Side-chain preferences of a minibinder against a Haliscomenobacter T9SS type A sorting domain-containing protein

Target sequence: MKRHIFFVFLLSAFSLAINAQKVADKRVVRDLELSTDEQELKAGQSYEIPITAQNLGSVQGFQLSIFIDPTLAEITGIGSGILHEDNFGFFPKNGLITSSWNIANPLPKEKLNEVLFTLKINSRKDLPLSKILALQSRPTAMEAYTLNDEQVGINMNFKSAVVKGDKALLFQNTPNPFHEETAISFYLPQAAKATLVVRNVEGKVLFRTQGDFAKGQQQFILKQSDIKASGVMNYTLETTNFTETKKMVVVAK

Starting minibinder, 64 residues: MRVQQYLGQVAKAYGLTEDEHIEFLLFATEKGAFRRKYLFLDEEAQAFIRKLAKELAEELRKRQ

This is the structural model for those sequences.
């Protein structure tokens, strides 16, 4: 039994349990809620995607990471809003944006209605935005703190349209190549059991793990120590109705 | 100065590639368990970030 499989599950389950507990204690704590309209993206087209926030007025600071698989869309820039350029790290080759923001004093009420920031992308595929854009905790941990020094969750909401004809997706791991660890992101149209299998180029299984995941963007955290090998590897995501394989590069320690 | 901007400046001072910069962020995240104080980027946080960048840069040099 691999320690890193247990730690990945524990962290994910712990985050969900913390968020559920905080929702149950509504009198004191509310999560930071990021929102954008669902959009059907078209290959070859450019988009400016405004991100808004609810409950920001109670937040002293937050940090997070944003992932967009660069084979599905290119991140071309970030437009300012409440956040500005100095709040971001920009890693378009890896499909990553990192963010951190804090204030000494609460924002004026009128400013709370402004766009938090705008994400600029060129889409490479015909896909809904909700299948492409993900919040995550790597490389910058996803955390928020209230003005009362209490930690809250951060959630991403895609408003309006039901996504028609949903199918699971497997994304390119990030970082790739990786030295110590990588995130393997995927999308589930419905809650499902998902299995991750890592194989070398000869097809030998080097690592296998599974978990129960909710609908939406999900991830496995994979450590080099779980594989105990280096070079080009294949990783496969399996569910009852979905199987897909991608390649990754593991750098020797 | 903001944390992400400062991390970028430190990474640039050490000549890190984009992939190495991401590795630096992962390294900093795992070493900086008390990240709330780093949101405010006080002098202690800055010194810690510089220490971590130096450690990673030395490791990267050994890989070459």
């Amino acid at each position: 039994m691999k320690r890193h499989i247990f730690f990945v599950f524990l962290l994910s389950a712990f985050s969900l349990a913390i968020n559920a507990q905080k929702v149950a204690d509504k009198r004191v704590v509310r999560d930071l809620e990021l929102s954008t309209d669902e959009q059907e993206l078209k290959a070859g087209q450019s988009y400016e995607i405004p991100i808004t926030a609810q409950n920001l007025g109670s937040v002293q600071g937050f940090q997070l990471s944003i992932f967009i698989d660069p084979t599905l869309a290119e991140i071309t820039g970030i437009g300012s809003g409440i956040l500005h350029e100095d709040n971001f790290g920009f890693f378009p080759k890896n499909g990553l944006i990192t963010s951190s923001w804090n204030i000494a004093n609460p924002l004026p009420k009128e400013k709370l209605n402004e766009v938090l920031f705008t994400l600029k992308i060129n889409s490479r595929k015909d896909l809904p935005l909700s299948k492409i854009l993900a919040l995550q905790s790597r490389p910058t941990a996803m955390e928020a703190y209230t003005l009362n020094d209490e930690q809250v969750g951060i959630n991403m909401n895609f408003k309006s349209a039901v996504v028609k004809g949903d199918k699971a997706l497997l994304f390119q791991n990030t970082p790739n190549p990786f030295h110590e660890e990588t995130a393997i992101s995927f999308y589930l149209p419905q809650a499902a059991k998902a299995t991750l299998v890592v194989r070398n180029v000869e097809g030998k299984v080097l690592f296998r793990t599974q978990g129960d995941f909710a609908k939406g963007q999900q991830q496995f955290i994979l450590k080099q120590s779980d594989i105990k090998a280096s070079g080009v590897m294949n990783y496969t995501l399996e569910t009852t109705n979905f199987t897909e394989t991608k390649k990754m590069v593991v750098v020797a320690k | 100065m903001r944390v992400q901007q400062y991390l970028g400046q430190v990474a640039k001072a050490y000549g890190l590639t984009e992939d190495e910069h991401i590795e630096f962020l992962l390294f900093a995240t795992e070493k900086g368990a008390f990240r709330r104080k780093y949101l405010f980027l006080d002098e202690e946080a800055q010194a810690f970030i510089r220490k971590l960048a130096k450690e990673l840069a030395e490791e990267l040099r050994k890989r070459q």

The site on this T9SS type A sorting domain-containing protein combines strands with neighbouring helices and loops. The binder's second helix lies across a nonpolar patch formed by target Phe91, Leu96 and Pro139. Its N-terminus and first helix meet target Asp86 to Phe88 and the strand carrying Thr98 to Ser100, while the loop after its second helix reaches target Gln60, Asn102, Tyr145 and Asp149.

All structures and binding outcomes are computed rather than measured. Each variant carries mutations in the binder and is compared with the template, the best design up to that point.

1. After Phe40→Leu, the binder is predicted to bind far more loosely. In the template, this loop phenylalanine rests against target Gln60 and Asn102, whereas the leucine variant cannot be placed reliably on the target. A flat aromatic ring may cover these amide side chains better than a smaller, branched group can.

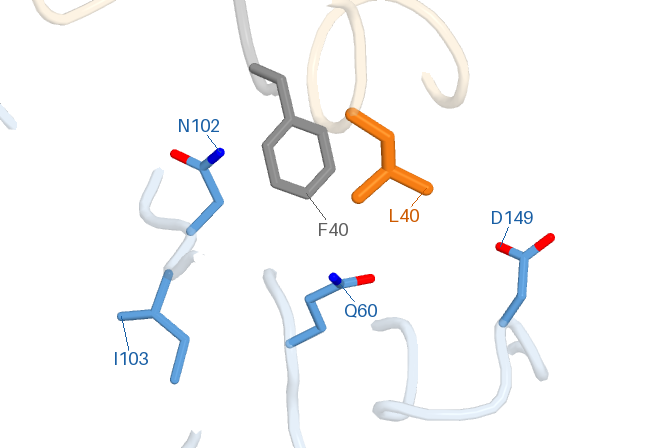
Phe40→Leu near target Gln60, Asn102 and Ile103, with the old side chain in gray, the new in orange and target residues in blue. The close-ups each come from a single predicted structure, whose polar contacts are dashed; some don't hold up in repeat predictions, and the text doesn't count them.

2. For Leu26→Asp, the prediction is enhanced binding. The leucine, in the second helix, touches target Arg138, Pro139 and Pro175. Aspartate keeps the first two contacts and adds a salt bridge to Arg138, which plausibly explains the gain. Elsewhere, binder Leu39 gains a backbone hydrogen bond to target Asn102, while binder Glu18 loses its bonds to target Asn94. This variant becomes the template.

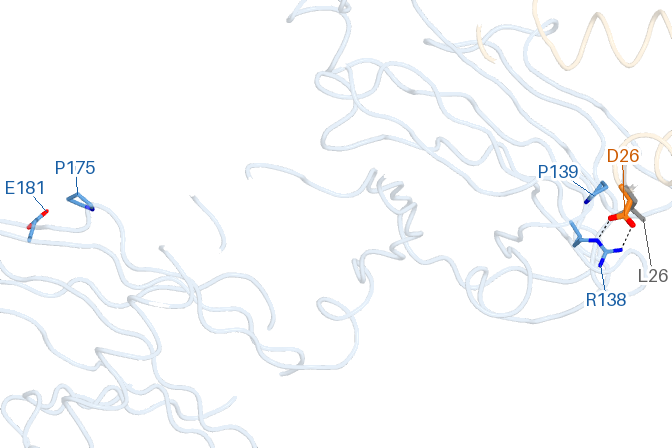
Leu26→Asp beside target Arg138, Pro139 and Pro175.

3. Modelling Arg35→Ser suggests essentially unchanged binding to the target. In the current template this loop arginine only grazes target Glu143, and serine is similarly peripheral to target Gln63, Glu143 and Tyr145. Neither side chain appears to contribute much, and arginine is retained.

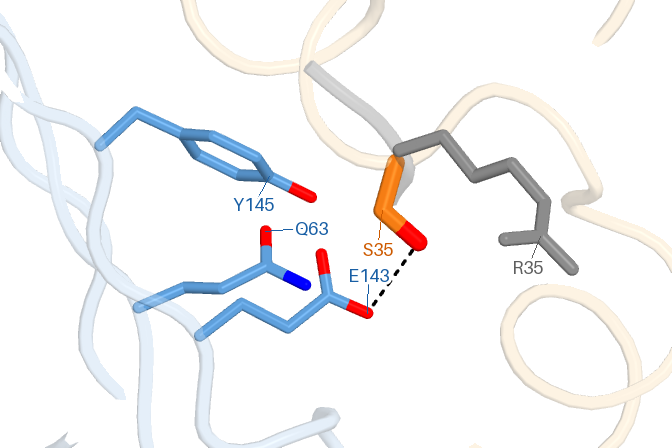
Arg35→Ser near target Gln63, Glu143 and Tyr145.

4. The Thr17→Asp change seems to hurt predicted binding severely. Neither residue makes a stable target contact from this loop position. The binder shifts, and its Glu18 picks up contacts with target Lys93 and Asn94, but these do not explain the loss.

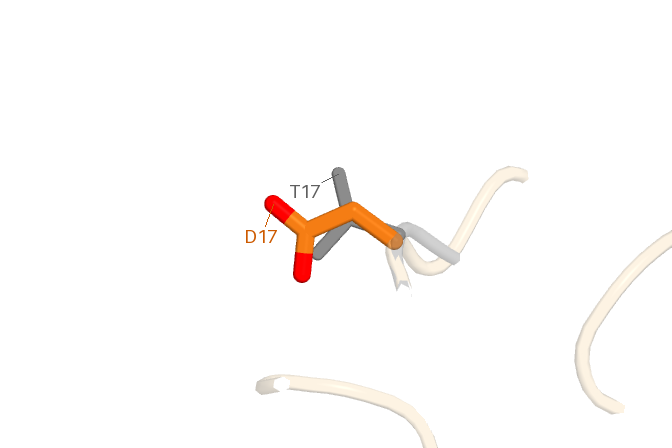
Thr17→Asp, with no target residue close enough to be drawn.

5. For the Leu7→Ile variant, the computed result is a gain in binding over the template. Neither isomer holds a contact with the target from this position in the first helix. Nearby, binder Arg2 and Gln4 gain hydrogen bonds to target Asn102 and Ser100, respectively, although binder Leu25 and Leu39 lose contacts. The benefit is presumably indirect, perhaps through the seating of the helix. Ile7 is carried forward.

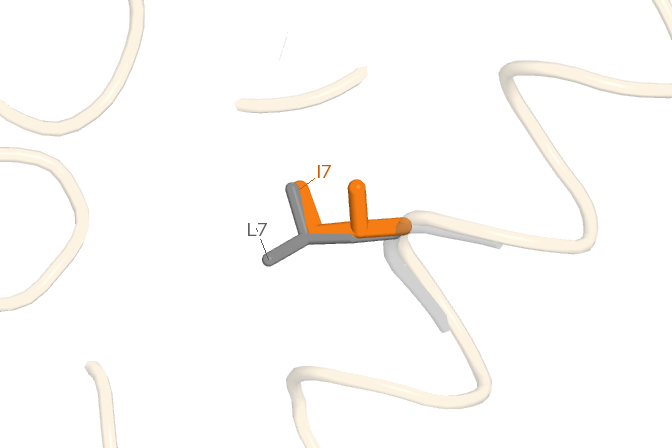
Leu7→Ile, with no target residue within drawing range.

6. Computation for Glu18→Ala + Leu25→Ala + Arg36→Met gives much weaker binding. In the template, binder Glu18 and Leu25 lie against target Phe91, with Leu25 also touching Pro139. Binder Arg36, in the loop, contacts target Gln60 and Tyr145 and forms a salt bridge with Asp149. The variant yields no dependable bound structure, and because packing and charge are removed together, their effects cannot be separated here.

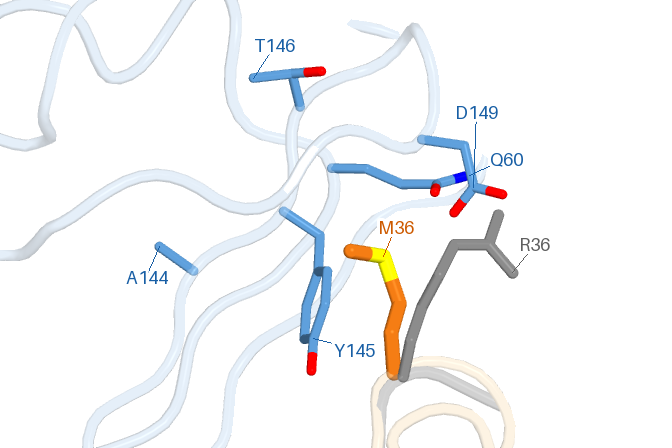
Arg36→Met near target Gln60, Tyr145 and Asp149, with the variant laid onto the template's pose.

7. After Leu25→Ala alone, the binder is expected to bind far more loosely. Again no reliable complex emerges. Alanine is probably too short to fill the space that leucine occupies against target Phe91 and Pro139. This mutation could by itself account for the preceding loss, though that does not show the other two to be harmless.

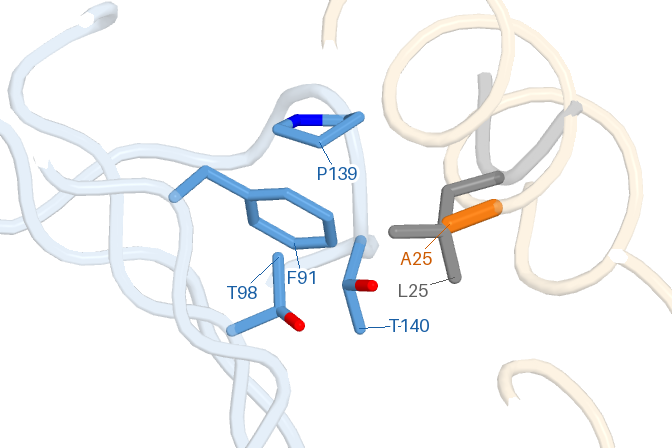
Leu25→Ala near target Phe91, Thr98 and Pro139, with the variant laid onto the template's pose.

8. For Arg2→Gly + Val3→Lys + Arg36→Lys, the prediction is enhanced binding. Binder position 2 gives up a salt bridge with target Asp86 and hydrogen bonds to Asn102, and instead bonds to Asp86 through its backbone, as binder Gln5 now also does. Binder Lys3 rests on target Ser100, which valine only brushed. Binder Lys36 stays against target Tyr145 and Asp149, losing arginine's salt bridge and its bond to Gln60 but gaining a backbone hydrogen bond to Tyr145. Closer backbone approach may outweigh the lost ion pairs, although no single mutation can be credited. All three enter the template.

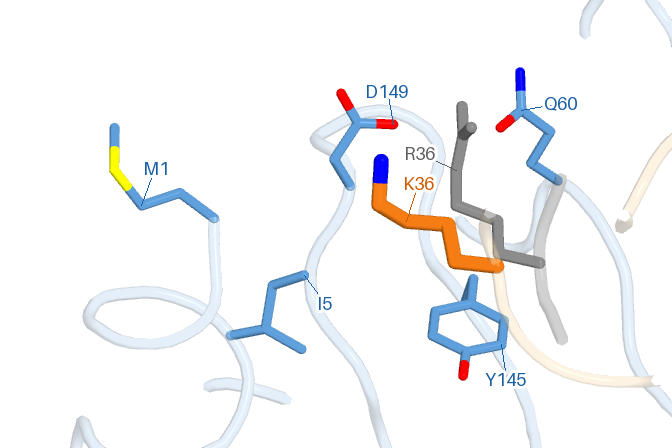
Arg36→Lys beside target Gln60, Tyr145 and Asp149.

9. Modelling Phe40→Arg suggests much poorer binding. The template's ring now covers target Gln60, Asn102, Ile103 and Ala104, whereas arginine scarcely reaches Asn102. The binder shifts, and its Thr29 and Phe34 lose hydrogen bonds to target Ala141 and Gln63, respectively. A flexible, charged chain seems a poor substitute for the broad aromatic face.

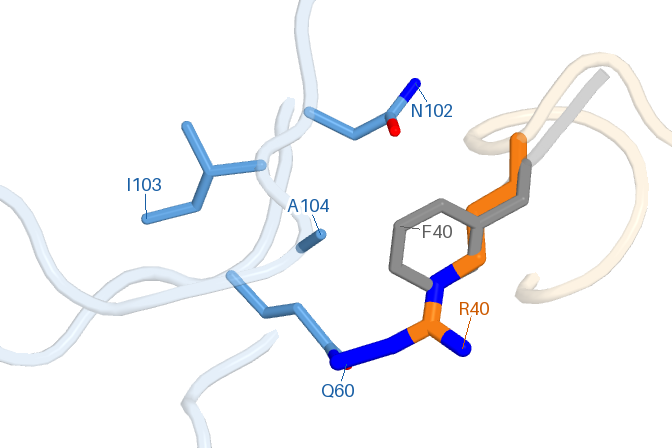
Phe40→Arg near target Gln60, Asn102, Ile103 and Ala104.

10. The Gly2→Ser change is predicted to hurt binding greatly. Glycine bonds through its backbone to target Asp86, but with serine the binder finds no well-defined position. The present arrangement may depend on glycine's small size or flexibility. Any such need depends on context, since earlier templates accommodate arginine here.

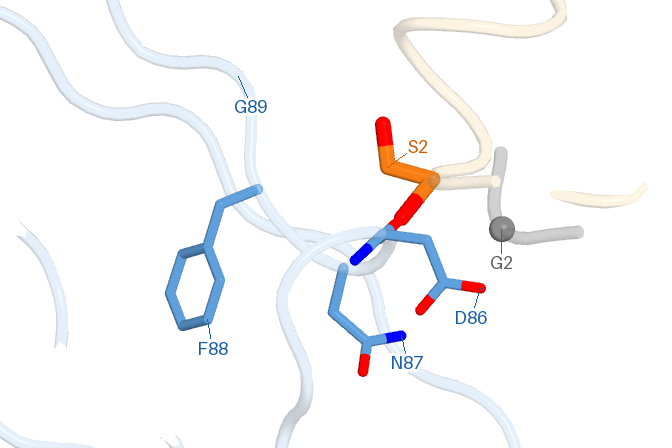
Gly2→Ser near target Asp86, Asn87 and Phe88.

11. For the Gln4→Thr + Glu18→Tyr + Phe34→Thr variant, the computed result is a large loss of binding relative to the template. Binder Thr4 keeps contact with target Asn87, Phe88 and Ser100 but lacks glutamine's hydrogen bonds to Thr98 and Thr140. Binder Tyr18 adds bonds to the backbone of target Phe91 and Lys93. In the loop, binder Thr34 bonds to target Glu143 but loses the Thr140 contact and the backbone bond to Gln63. The binder's N-terminal backbone bonds to target Asp86 also disappear. The new polar contacts apparently fail to compensate, though the loss cannot be assigned to one mutation.

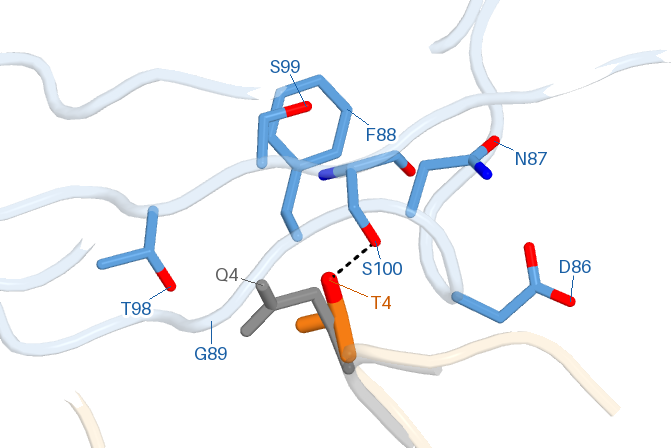
Gln4→Thr near target Asn87, Phe88, Thr98 and Ser100, with the template laid onto the variant's pose.

12. After Met1→Arg, the binder is predicted to bind far more loosely. Both terminal residues merely skim target Asp86, so the added charge finds no salt bridge there. The binder shifts, gaining contacts with target Asn94 and Glu143 while losing hydrogen bonds to Ala141 and Tyr145. The local contacts do not explain this rearrangement.

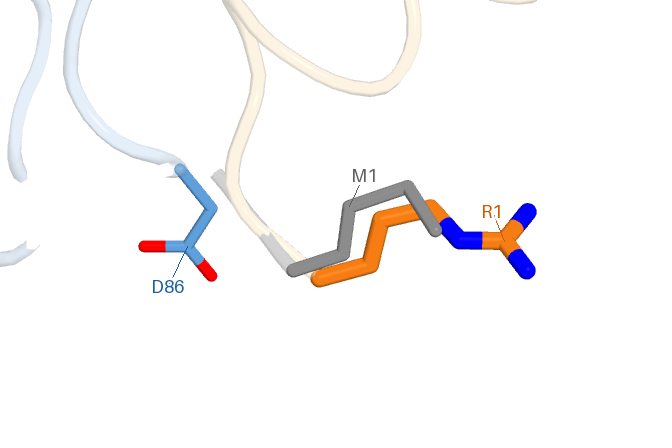
Met1→Arg near target Asp86, with the template laid onto the variant's pose.

13. For Gln5→Glu, the prediction is sharply reduced binding. This glutamine in the first helix lies against target Asp86, and their backbones share a hydrogen bond. Glutamate has nearly the same shape, yet gives no trustworthy complex, which points to repulsion between the two carboxylates.

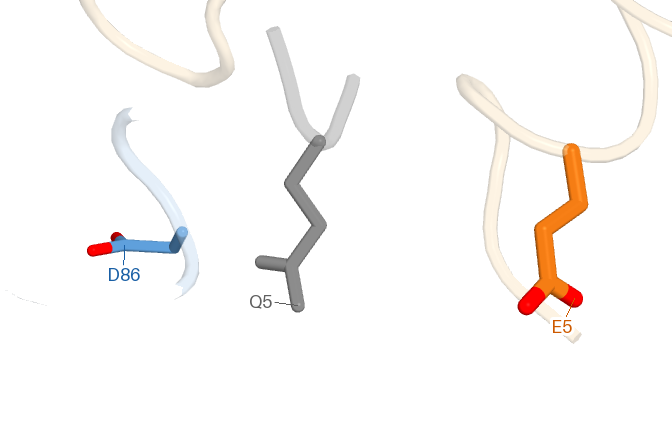
Gln5→Glu beside target Asp86, with the variant laid onto the template's pose.

14. Modelling Phe40→Val suggests much poorer binding. Valine loses the ring's contacts with target Gln60, Ile103 and Ala104 and only grazes Asn102. As with arginine, hydrogen bonds to target Ala141 and Gln63 are lost elsewhere, although binder Thr29 finds new partners. Taken with the leucine variant, this implies that hydrophobicity alone cannot replace the ring's size and shape.

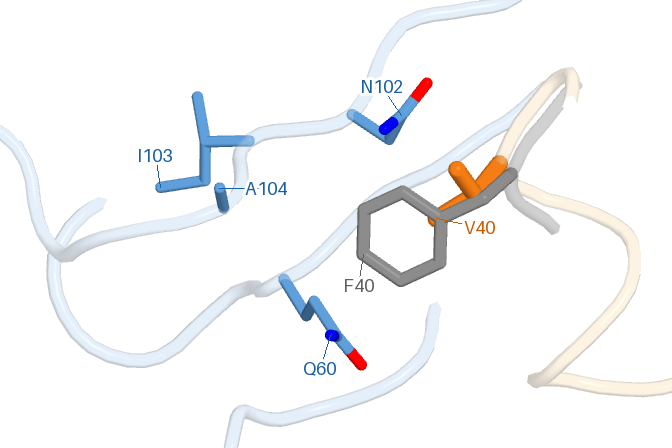
Phe40→Val near target Gln60, Asn102, Ile103 and Ala104.

15. The Glu18→Ile + Leu25→Tyr + Asp26→Gly combination seems to hurt predicted binding severely. All three positions lie in the second helix, and the variant has no reliable placement. Tyrosine may crowd target Phe91, Thr98 and Pro139, while glycine removes the salt bridge to target Arg138 and may loosen the helix. Neither effect is separated from that of isoleucine beside target Phe91.

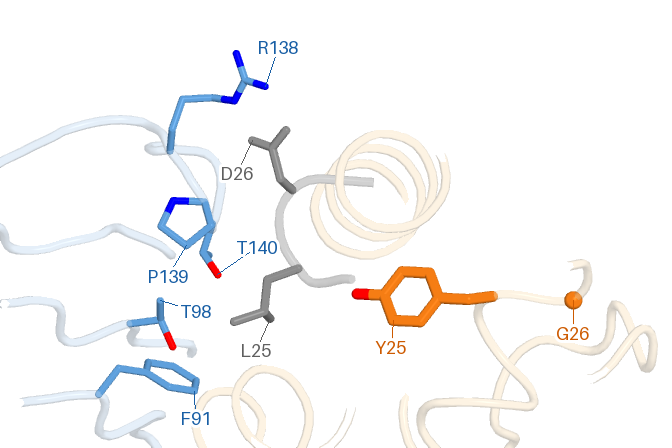
Leu25→Tyr + Asp26→Gly near target Phe91, Arg138 and Pro139, with the variant laid onto the template's pose.

16. For the Glu18→Tyr variant, the computed result is a large loss of binding. Glutamate rests on target Phe91, and with tyrosine no convincing complex forms. The ring may fit poorly in this template, but it is accommodated in variant 11, so a simple clash is not a sufficient explanation.

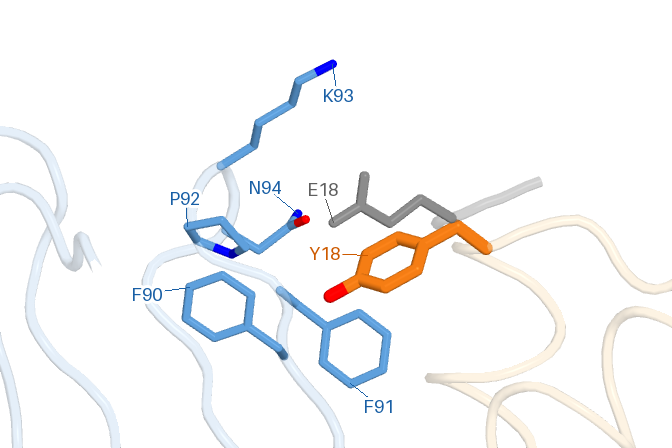
Glu18→Tyr near target Phe91, Lys93 and Asn94, with the variant laid onto the template's pose.

17. Computation for Gln4→Arg gives much weaker binding. Glutamine sits among target Asn87, Phe88 and Ser99 and hydrogen-bonds to Thr98, Ser100 and Thr140, whereas the arginine variant cannot be positioned with confidence. An amide both donates and accepts hydrogen bonds, which suits these hydroxyl-bearing residues. Arginine is essentially only a donor and is probably too long, much as threonine may be too short.

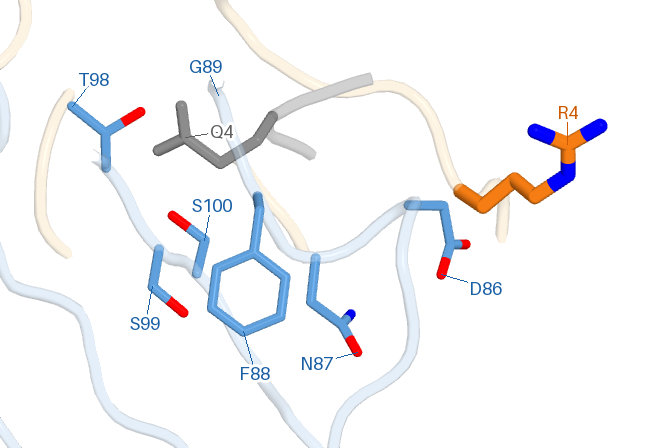
Gln4→Arg near target Asn87, Phe88, Thr98 and Ser100, with the variant laid onto the template's pose.

18. After Glu18→Gln + Thr29→Met + Arg35→Ile, the binder is expected to bind far more loosely. Binder Gln18 still touches target Phe91, and binder position 35 remains peripheral. In the second helix, Met29 lies against target Arg138 and Ala141 but lacks threonine's hydrogen bonds to the backbone of Pro139 and Ala141. Contacts with target Thr98 and Tyr145 are also lost elsewhere. The missing hydroxyl is a plausible cause, though no variant isolates it.

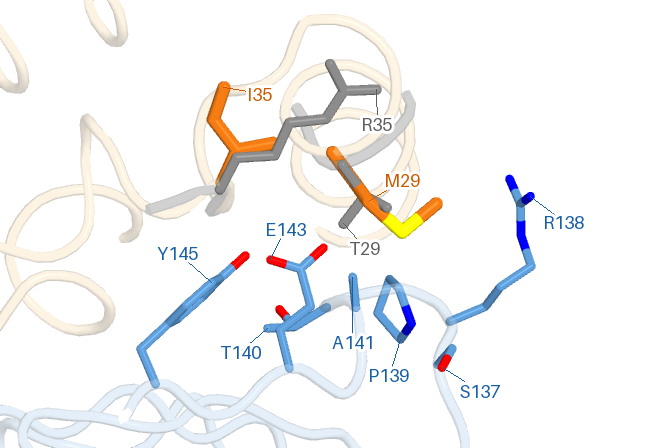
Thr29→Met + Arg35→Ile near target Arg138, Pro139, Ala141, Glu143 and Tyr145.

The best design overall is variant 8, which differs from the start by Arg2→Gly + Val3→Lys + Leu7→Ile + Leu26→Asp + Arg36→Lys. Its predicted binding is far better than that of the starting design, and its interface is modelled with confidence.

Final sequence: MGKQQYIGQVAKAYGLTEDEHIEFLDFATEKGAFRKKYLFLDEEAQAFIRKLAKELAEELRKRQ

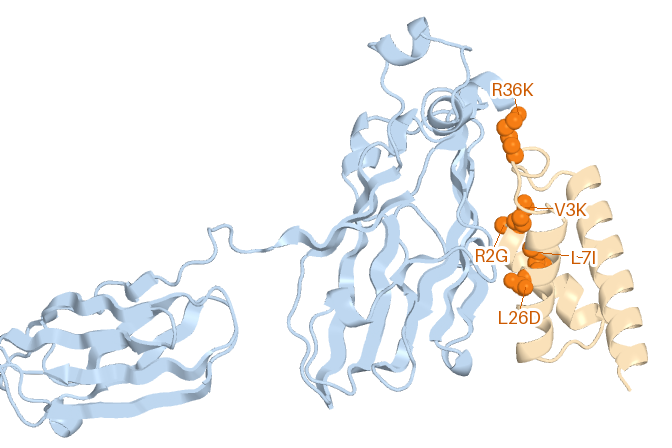
The final complex, with the target in pale blue, the binder in pale orange and side chains that differ from the start as orange spheres.

The predictions favor a binder that engages three parts of this target. At the binder's N-terminus, they favor Gln4 for bonding to target Thr98, Ser100 and Thr140, and a neutral Gln5 beside target Asp86. Gly2 is favored in company with Lys3 and Lys36, and Ile7 appears to help indirectly. Along the second helix, they favor a medium-sized aliphatic Leu25 against target Phe91 and Pro139, and an acidic Asp26 facing target Arg138. The hydroxyl of binder Thr29 probably contributes too, and binder Ile22 covers the nonpolar patch but is untested. In the following loop, they favor an aromatic Phe40 across target Gln60 and Asn102 to Ala104, while binder position 35 tolerates serine.

The same predictions argue against replacing the ring at binder position 40 with an aliphatic or charged chain, shortening Leu25, or placing arginine at position 4, an acid at position 5 or tyrosine at position 18. They also disfavor binder Arg1, Ser2 and Asp17, so a position with little side-chain contact cannot be assumed free to vary.